# Substitutions in a minibinder against a Penicillium DUF1993 protein

The target is a DUF1993 domain-containing protein from Penicillium, and the sequence used may cover only one domain. Its binding site combines a helical surface, a short strand and several loops.

Target sequence: MAHTFYDGTIPVLQSLLRTLTHILQKASNPPTTTTGTTPTSSSSSPSELEATLFAARITPDMYPLPDQIRLATQFAENLAARLTARDPVKFDGSPTTFAQSYERINTVLKALDEADKEFVNGQADVLSPTQVGPGAVIDMSGGAYAHRIVLPNVYFHVTTAYDILRMSGVQIGKRDYYEGFFPQ

Starting minibinder, 72 residues: SKVLEAIDAFAKAKGGPKEDREGILIANDYLFNVEGPSLEEGKEFVKKFIVYKAAHPGLTAKEVLDHLVWRQ

A model of the two together, with the target as the first chain:
């Protein structure tokens, strides 16, 4: 079976979002070892760990973890909607808990799972008005929108979420980033 | 949208040049239609604009807005 426009878009977003769920799950369930590898004291309550992680950011002028999750999921939803000829859901703000994050991610994963392959493949050359920045609207094909706008954004934000979690002491590595991409 | 109207009203209440408010509204239109922040995050963007522009008096409103939208 030949690789199609669908195969380079919808499954890639699913992989990215499944990786995001996986690294968040590891953050919420740290090892019980005494080596001090958790982002706070391993004796902290789950709600204190959650609050600490969801306030964390790479540097003061970058978005914290909730916003990274928001942007990864909102851009994935924007593409899913574009490639299935509907308006995107506009999520209201950032998830600030693990439970809210999983709910958000699963909502978008469900939309991606429901995307019809034949219909998506038909959208590669379809032009639509696209906001690409403040005051900037241009016509973009579904293919250009997917590969030049959405995928770079989702990779950026999932990677940034990974890096926030890693620098906060969560025990994740490059293998964990591949979790959503490996055959299950 | 009601969120964009509330942010515009918040920016208007802060005062300043009309050009600044117009630019803030244009930037927030992009952010809310594409990136999905909350109303409170939008108000925070207005505050960041005011602080950053005051700290960088040689920059135009557009240059400040481009910095704030694309640096994060």
């Amino acid at each position: 079976m030949a690789h199609t426009f669908y195969d380079g878009t919808i499954p890639v977003l699913q992989s990215l979002l499944r990786t995001l769920t996986h690294i968040l799950q590891k953050a919420s369930n740290p090892p019980t070892t005494t080596t001090g590898t958790t982002p706070t004291s391993s004796s902290s309550s789950p709600s204190e760990l959650e609050a600490t992680l969801f306030a964390a950011r790479i540097t003061p002028d970058m978005y914290p973890l909730p916003d990274q999750i928001r942007l990864a999921t909102q851009f994935a939803e924007n593409l899913a909607a574009r490639l299935t000829a509907r308006d995107p859901v506009k999520f209201d703000g950032s998830p600030t808990t693990f439970a809210q994050s999983y709910e958000r991610i699963n909502t978008v994963l469900k939309a991606l799972d429901e995307a019809d392959k034949e219909f998506v493949n038909g959208q590669a050359d379809v032009l639509s008005p696209t906001q690409v920045g403040p005051g900037a609207v241009i016509d973009m094909s579904g293919g250009a929108y997917a590969h030049r706008i959405v995928l770079p954004n989702v990779y950026f934000h999932v990677t940034t979420a990974y890096d926030i979690l890693r620098m906060s002491g969560v025990q994740i590595g490059k293998r964990d980033y591949y979790e959503g991409f490996f055959p299950q | 949208s009601k969120v964009l109207e509330a942010i515009d009203a918040f920016a208007k209440a802060k005062g300043g040049p009309k050009e600044d408010r117009e630019g803030i509204l244009i930037a927030n239109d992009y952010l809310f239609n594409v990136e999905g922040p909350s109303l409170e995050e939008g108000k925070e963007f207005v505050k960041k604009f005011i602080v950053y522009k005051a700290a960088h008096p040689g920059l135009t409103a557009k240059e400040v807005l481009d910095h704030l939208v694309w640096r994060q």

The target's helical surface carries D67, R70, L71, Q74, F75 and N78. Its strand, Q131 to G133, leads into P134 and G135, and further loops span D61 to Y63 and K90 to S94. All structures and effects on binding described here come from computation, not experiment. Each mutant is made from the best design so far and compared with it.

## The target strand and P134

With binder substitution W70N, predicted affinity falls sharply. W70, in helix 4, rests against target G133 and P134, where a broad aromatic ring suits the exposed backbone and proline ring. A small polar asparagine probably cannot cover that surface, although the mutant cannot be placed reliably and its contacts are unknown. W70 stays.

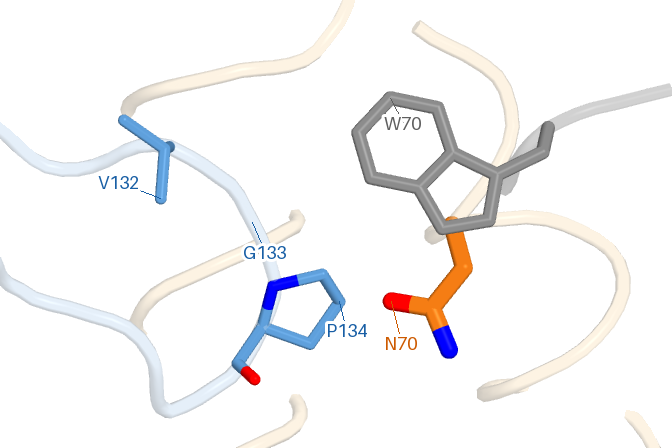
W70N is laid onto the earlier design's pose, with the old side chain gray, the new one orange and target V132, G133 and P134 blue. In every panel, a dashed line is a polar contact in that particular model; the text follows the consensus of the predictions, so the two can differ.

The pair I26L and N33F, in helix 2, is computed to be strongly unfavorable. Binder I26 lies against target P134, whereas leucine only grazes P134 and G135. Phenylalanine gives up the hydrogen bond from N33 to target Q131 and makes little contact in return. Either loss could matter, and added packing between binder W70 and target V132 does not compensate.

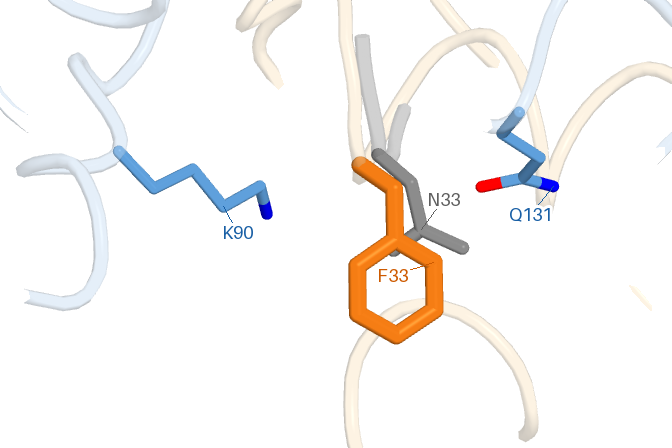
Binder N33F is shown with target K90 and Q131.

## The target loops and neighboring surfaces

Predicted affinity rises with P37A, and this mutant becomes the best design so far. The proline, in the loop after helix 2, brushes target R70 and G93; alanine extends this faint contact to F91 and D92. Binder E41 gains a hydrogen bond to the backbone of target S94, while D29 loses its bond to target Q131 and Y30 its packing against target V132. Removing the proline may let the loop settle more easily, but the contacts alone do not explain the gain.

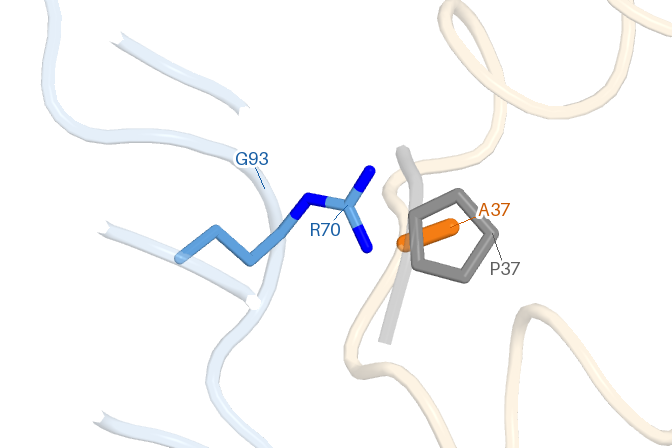
Binder P37A is shown with target R70 and G93.

Combining N33K and W70F leaves predicted affinity about the same, and neither is kept. In the best design so far, binder N33 now lies against target K90 and hydrogen bonds to it; lysine loses this and only skims target Q131. At binder position 70, packing shifts from target G133 to P134. A smaller aromatic ring thus seems acceptable where asparagine is not, unless the two substitutions offset each other.

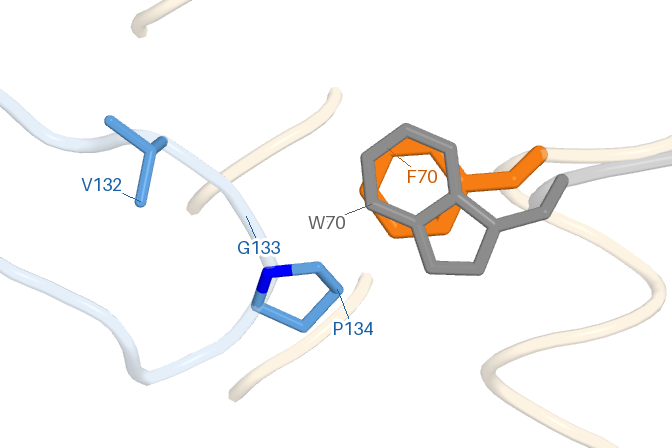
Binder W70F is shown with target V132, G133 and P134.

The mutant carrying E41Q and R71E is computed to be favorable, and both substitutions are carried forward. Binder E41, in helix 3, forms a salt bridge with target R70 but also sits near the negatively charged target D67. Neutral glutamine gives up the bridge and the bond to the S94 backbone, and hydrogen bonds to target D67 and S94. Near the binder's C terminus, R71E removes a salt bridge with target D61, leaving little contact. Relief of repulsion at D67 is a plausible source of the gain, though neither substitution is tested alone.

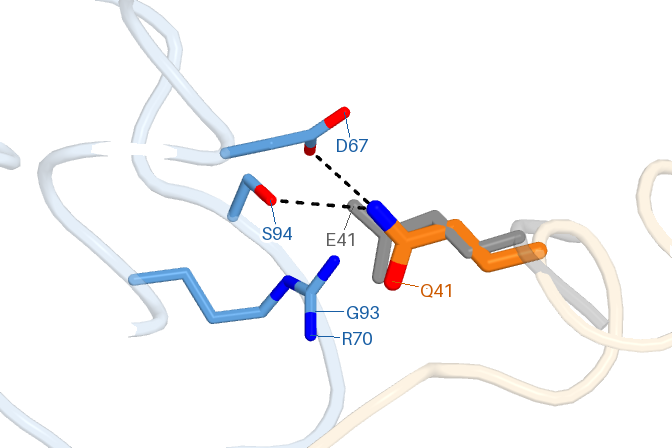
Binder E41Q is shown with target D67, R70, G93 and S94.

When S38R and W70F are made together, predicted affinity falls. Binder loop residue S38 rests on target D92, whereas arginine spreads across K90, D92 and G93 and bonds to the F91 backbone. F70 again moves from target G133 to P134. Although binder D29 regains target Q131, G36 loses its backbone hydrogen bond with target G93, Q41 loses its bonds to target D67 and S94, and K48 approaches the like charge of target R57. The longer side chain may gain its contacts by displacing more useful ones.

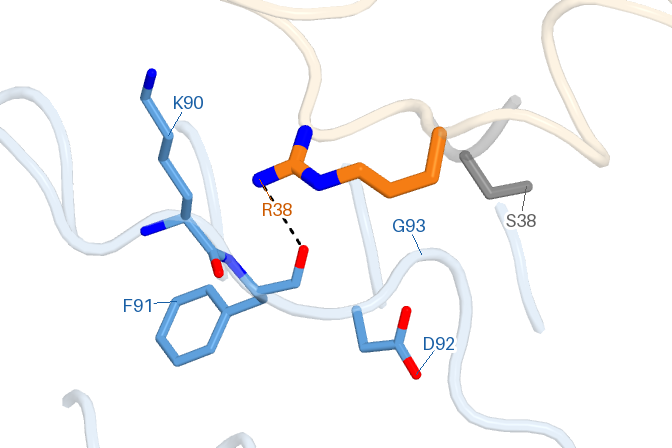
Binder S38R is shown with target K90, F91, D92 and G93.

V69L with Q72W is computed to be unfavorable. Leucine at binder position 69 meets target P134 as valine does. The terminal tryptophan still lies against target Y63 but lacks the backbone-to-backbone hydrogen bond that Q72 makes there. That loss may outweigh the packing that binder N33 gains against target K90.

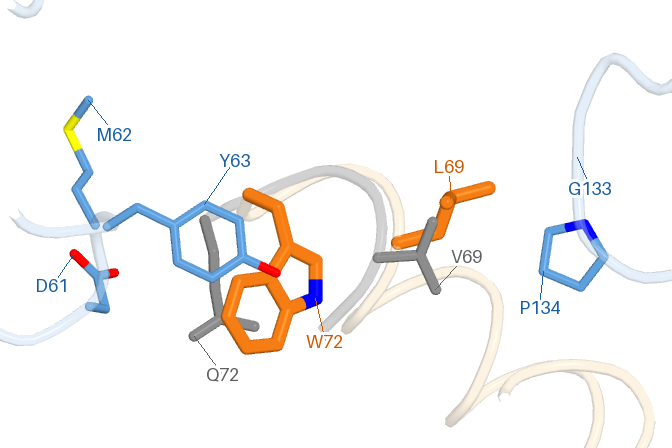
Binder Q72W and V69L are shown with target D61, M62, Y63, G133 and P134.

Predicted affinity also falls with F32W and S38Q. Binder F32 scarcely reaches target K90, while tryptophan packs against it and adds a backbone hydrogen bond. Q38 contacts target D92 and G93 and bonds to the F91 backbone. As in the S38R mutant, binder D29 regains target Q131, but binder G36 and Q41 lose their hydrogen bonds to the target. The repeated pattern suggests that a long side chain at position 38 disturbs this polar network.

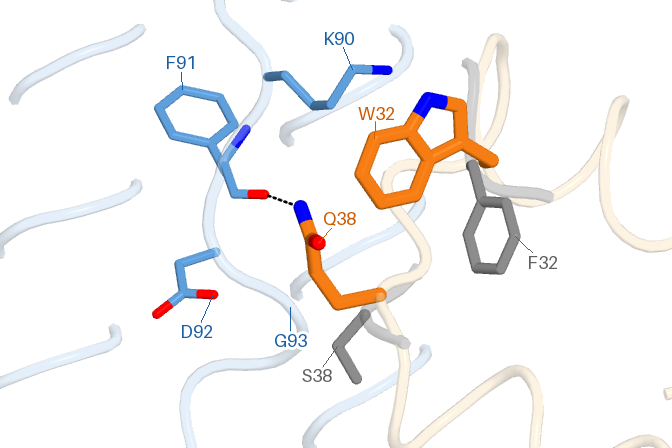
Binder S38Q and F32W are shown with target K90, F91, D92 and G93.

## The helical surface around target F75

The combination of V34S and L39N is computed to be strongly unfavorable. Binder V34, near the end of helix 2, packs against target F75 and Q131. Serine keeps the backbone hydrogen bond to target N78 and, along with binder D29, gains one to Q131, but the nonpolar packing disappears. Position 39, in helix 3, hardly touches target D92 with either residue. Lost packing is a likely cause, although L39N could also unsettle the binder's own fold.

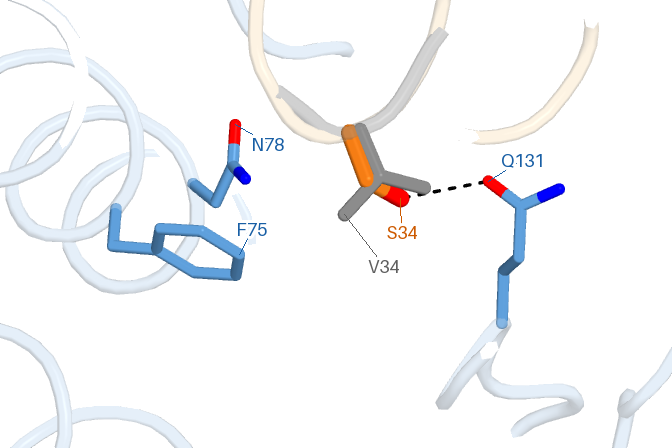
Binder V34S is shown with target F75, N78 and Q131.

For I26N with E35I, predicted affinity falls. Isoleucine at position 35 reproduces the glutamate's contacts: a backbone hydrogen bond to target R70 and packing against target L71 and F75. Binder N26 still meets target P134 and adds G135, and D29 regains target Q131. The contacts offer no clear explanation, though a polar amide may suit the proline ring less well than isoleucine does.

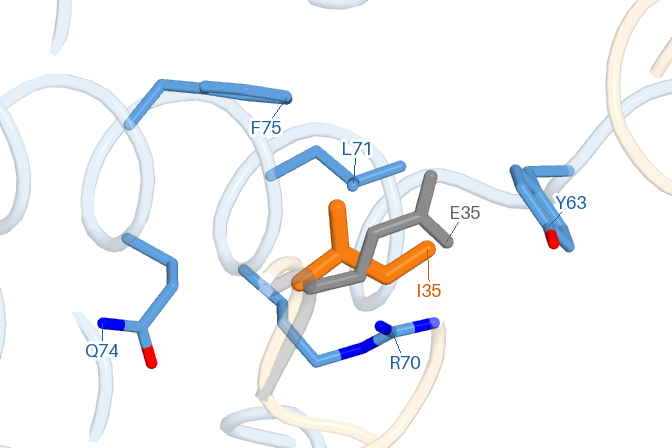
Binder E35I is shown with target Y63, R70, L71, Q74 and F75.

The E35V and V69F mutant is likewise computed to be unfavorable. Valine preserves the contacts of position 35, and F69 extends from target P134 onto G133. However, binder V34 comes away from target F75, and S38 from target D92. A β-branched residue at 35 or extra bulk at 69 may shift how the binder sits. The best design so far still carries only P37A, E41Q and R71E.

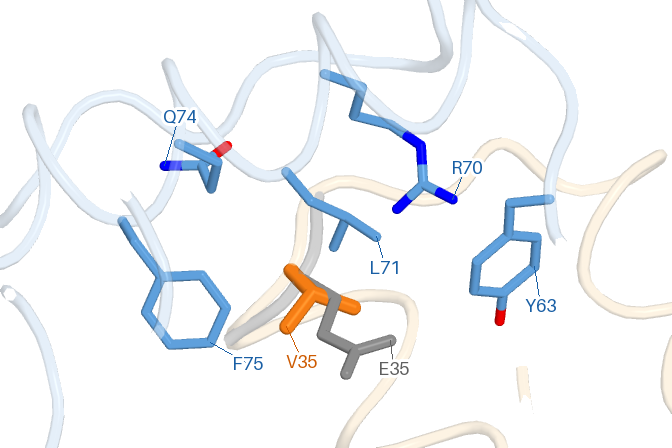
Binder E35V is shown with target Y63, R70, L71, Q74 and F75.

## The loop around target K90 and D92

With V3K and L65V, predicted affinity rises, and both are carried forward. Neither original residue has a persistent contact with the target. K3, in helix 1, forms a salt bridge with target D92, and V65, in helix 4, joins the nonpolar residues around target P134. Binder N33 adds packing against target K90, while A27 leaves P134. Both the charge pair and the new nonpolar contact may contribute, and their shares cannot be separated.

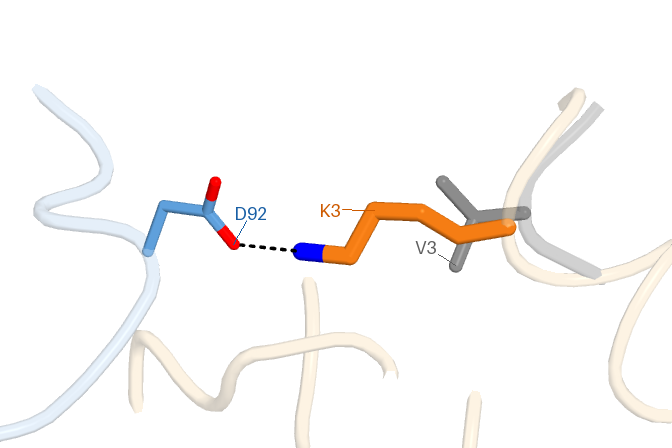
Binder V3K is shown with target D92.

N33E together with K48L is computed to be about neutral and is not retained. Glutamate at position 33 stays against target K90 and replaces the hydrogen bond with a salt bridge. Leucine at 48 loses a marginal contact with target Y63. The charge pair may offer little over the neutral bond, perhaps because charged groups cost more to remove from water.

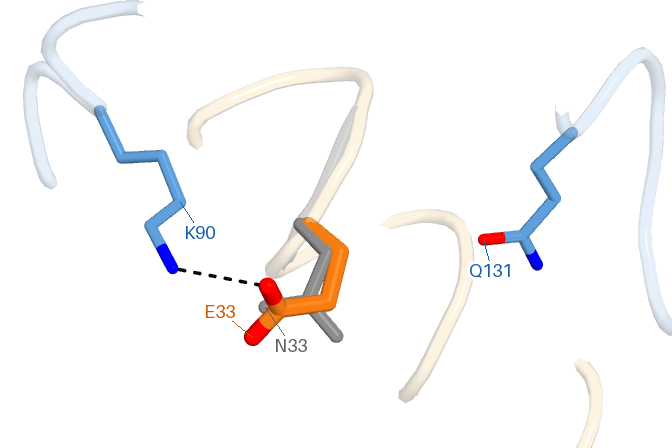
Binder N33E is shown with target K90 and Q131.

Predicted affinity falls for G36Y with Q72I. Tyrosine keeps the backbone hydrogen bond with target G93 and adds packing against target Q74, K90 and F91. I72 reaches target D61 as well as Y63. Binder N33, however, loses both its bond to K90 and its packing there. The ring may crowd out N33 or strain a loop suited to glycine, though a cost from Q72I cannot be excluded.

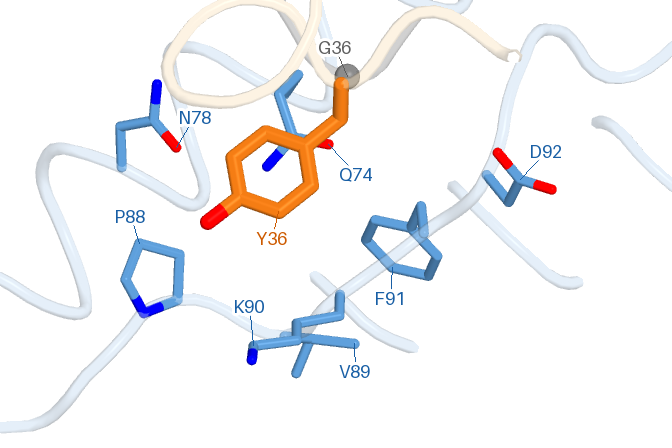
Binder G36Y is shown with target Q74, N78 and P88 through D92.

## Between the target helix and strand

Y30W and V34L together leave predicted affinity essentially unchanged, and neither is kept. Like the tyrosine, binder W30 lies along target Q131 to P134, and it also reaches target F75. L34 retains the backbone bond to target N78 and the packing against Q131, but loses F75. Coverage of F75 appears to pass from one binder position to the other, which may explain the even result.

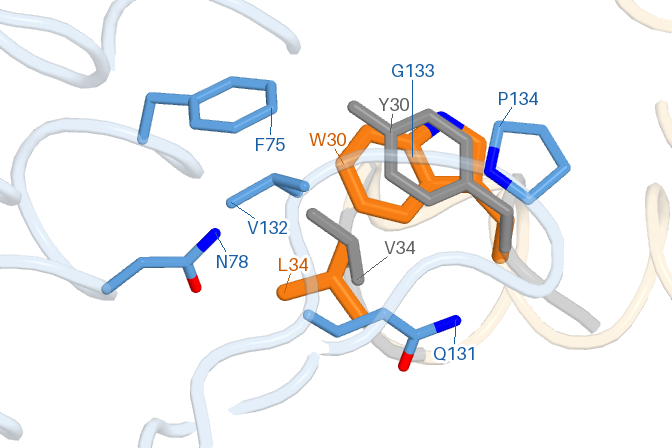
Binder Y30W and V34L are shown with target F75, N78 and Q131 through P134.

## The whole interface

The best design overall carries V3K, P37A, E41Q, L65V and R71E, and its predicted affinity is far above that of the start. Its interface is modelled with confidence.

Final sequence: SKKLEAIDAFAKAKGGPKEDREGILIANDYLFNVEGASLEQGKEFVKKFIVYKAAHPGLTAKEVVDHLVWEQ

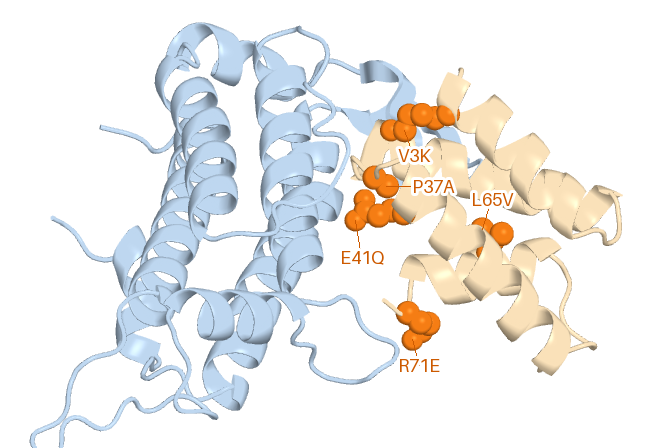
The final complex is shown with the target pale blue, the binder pale orange and the side chains that differ from the start as orange spheres.

The predictions favor a binder that covers the target's strand and P134 with aromatic residues at binder positions 30 and 70 and compact nonpolar ones at 26, 65 and 69. They also favor nonpolar coverage of target F75, supplied by V34 beside E35, whose backbones bond to target N78 and R70, respectively. Around this core, the preferred design has a lysine at 3 for target D92, a hydrogen-bonding partner at 33 for target K90, and a neutral amide at 41 for target D67 and S94. Small residues at 36 to 38 accompany the backbone bond to target G93.

Mutants with polar residues at binder positions 26, 34 or 70, β-branched residues at 35, or larger side chains at 36, 38 or 69 all have lower predicted affinity, although most of this evidence comes from paired substitutions. On this target, the predictions favor adding contacts only where the nonpolar core and the loop hydrogen bonds remain in place.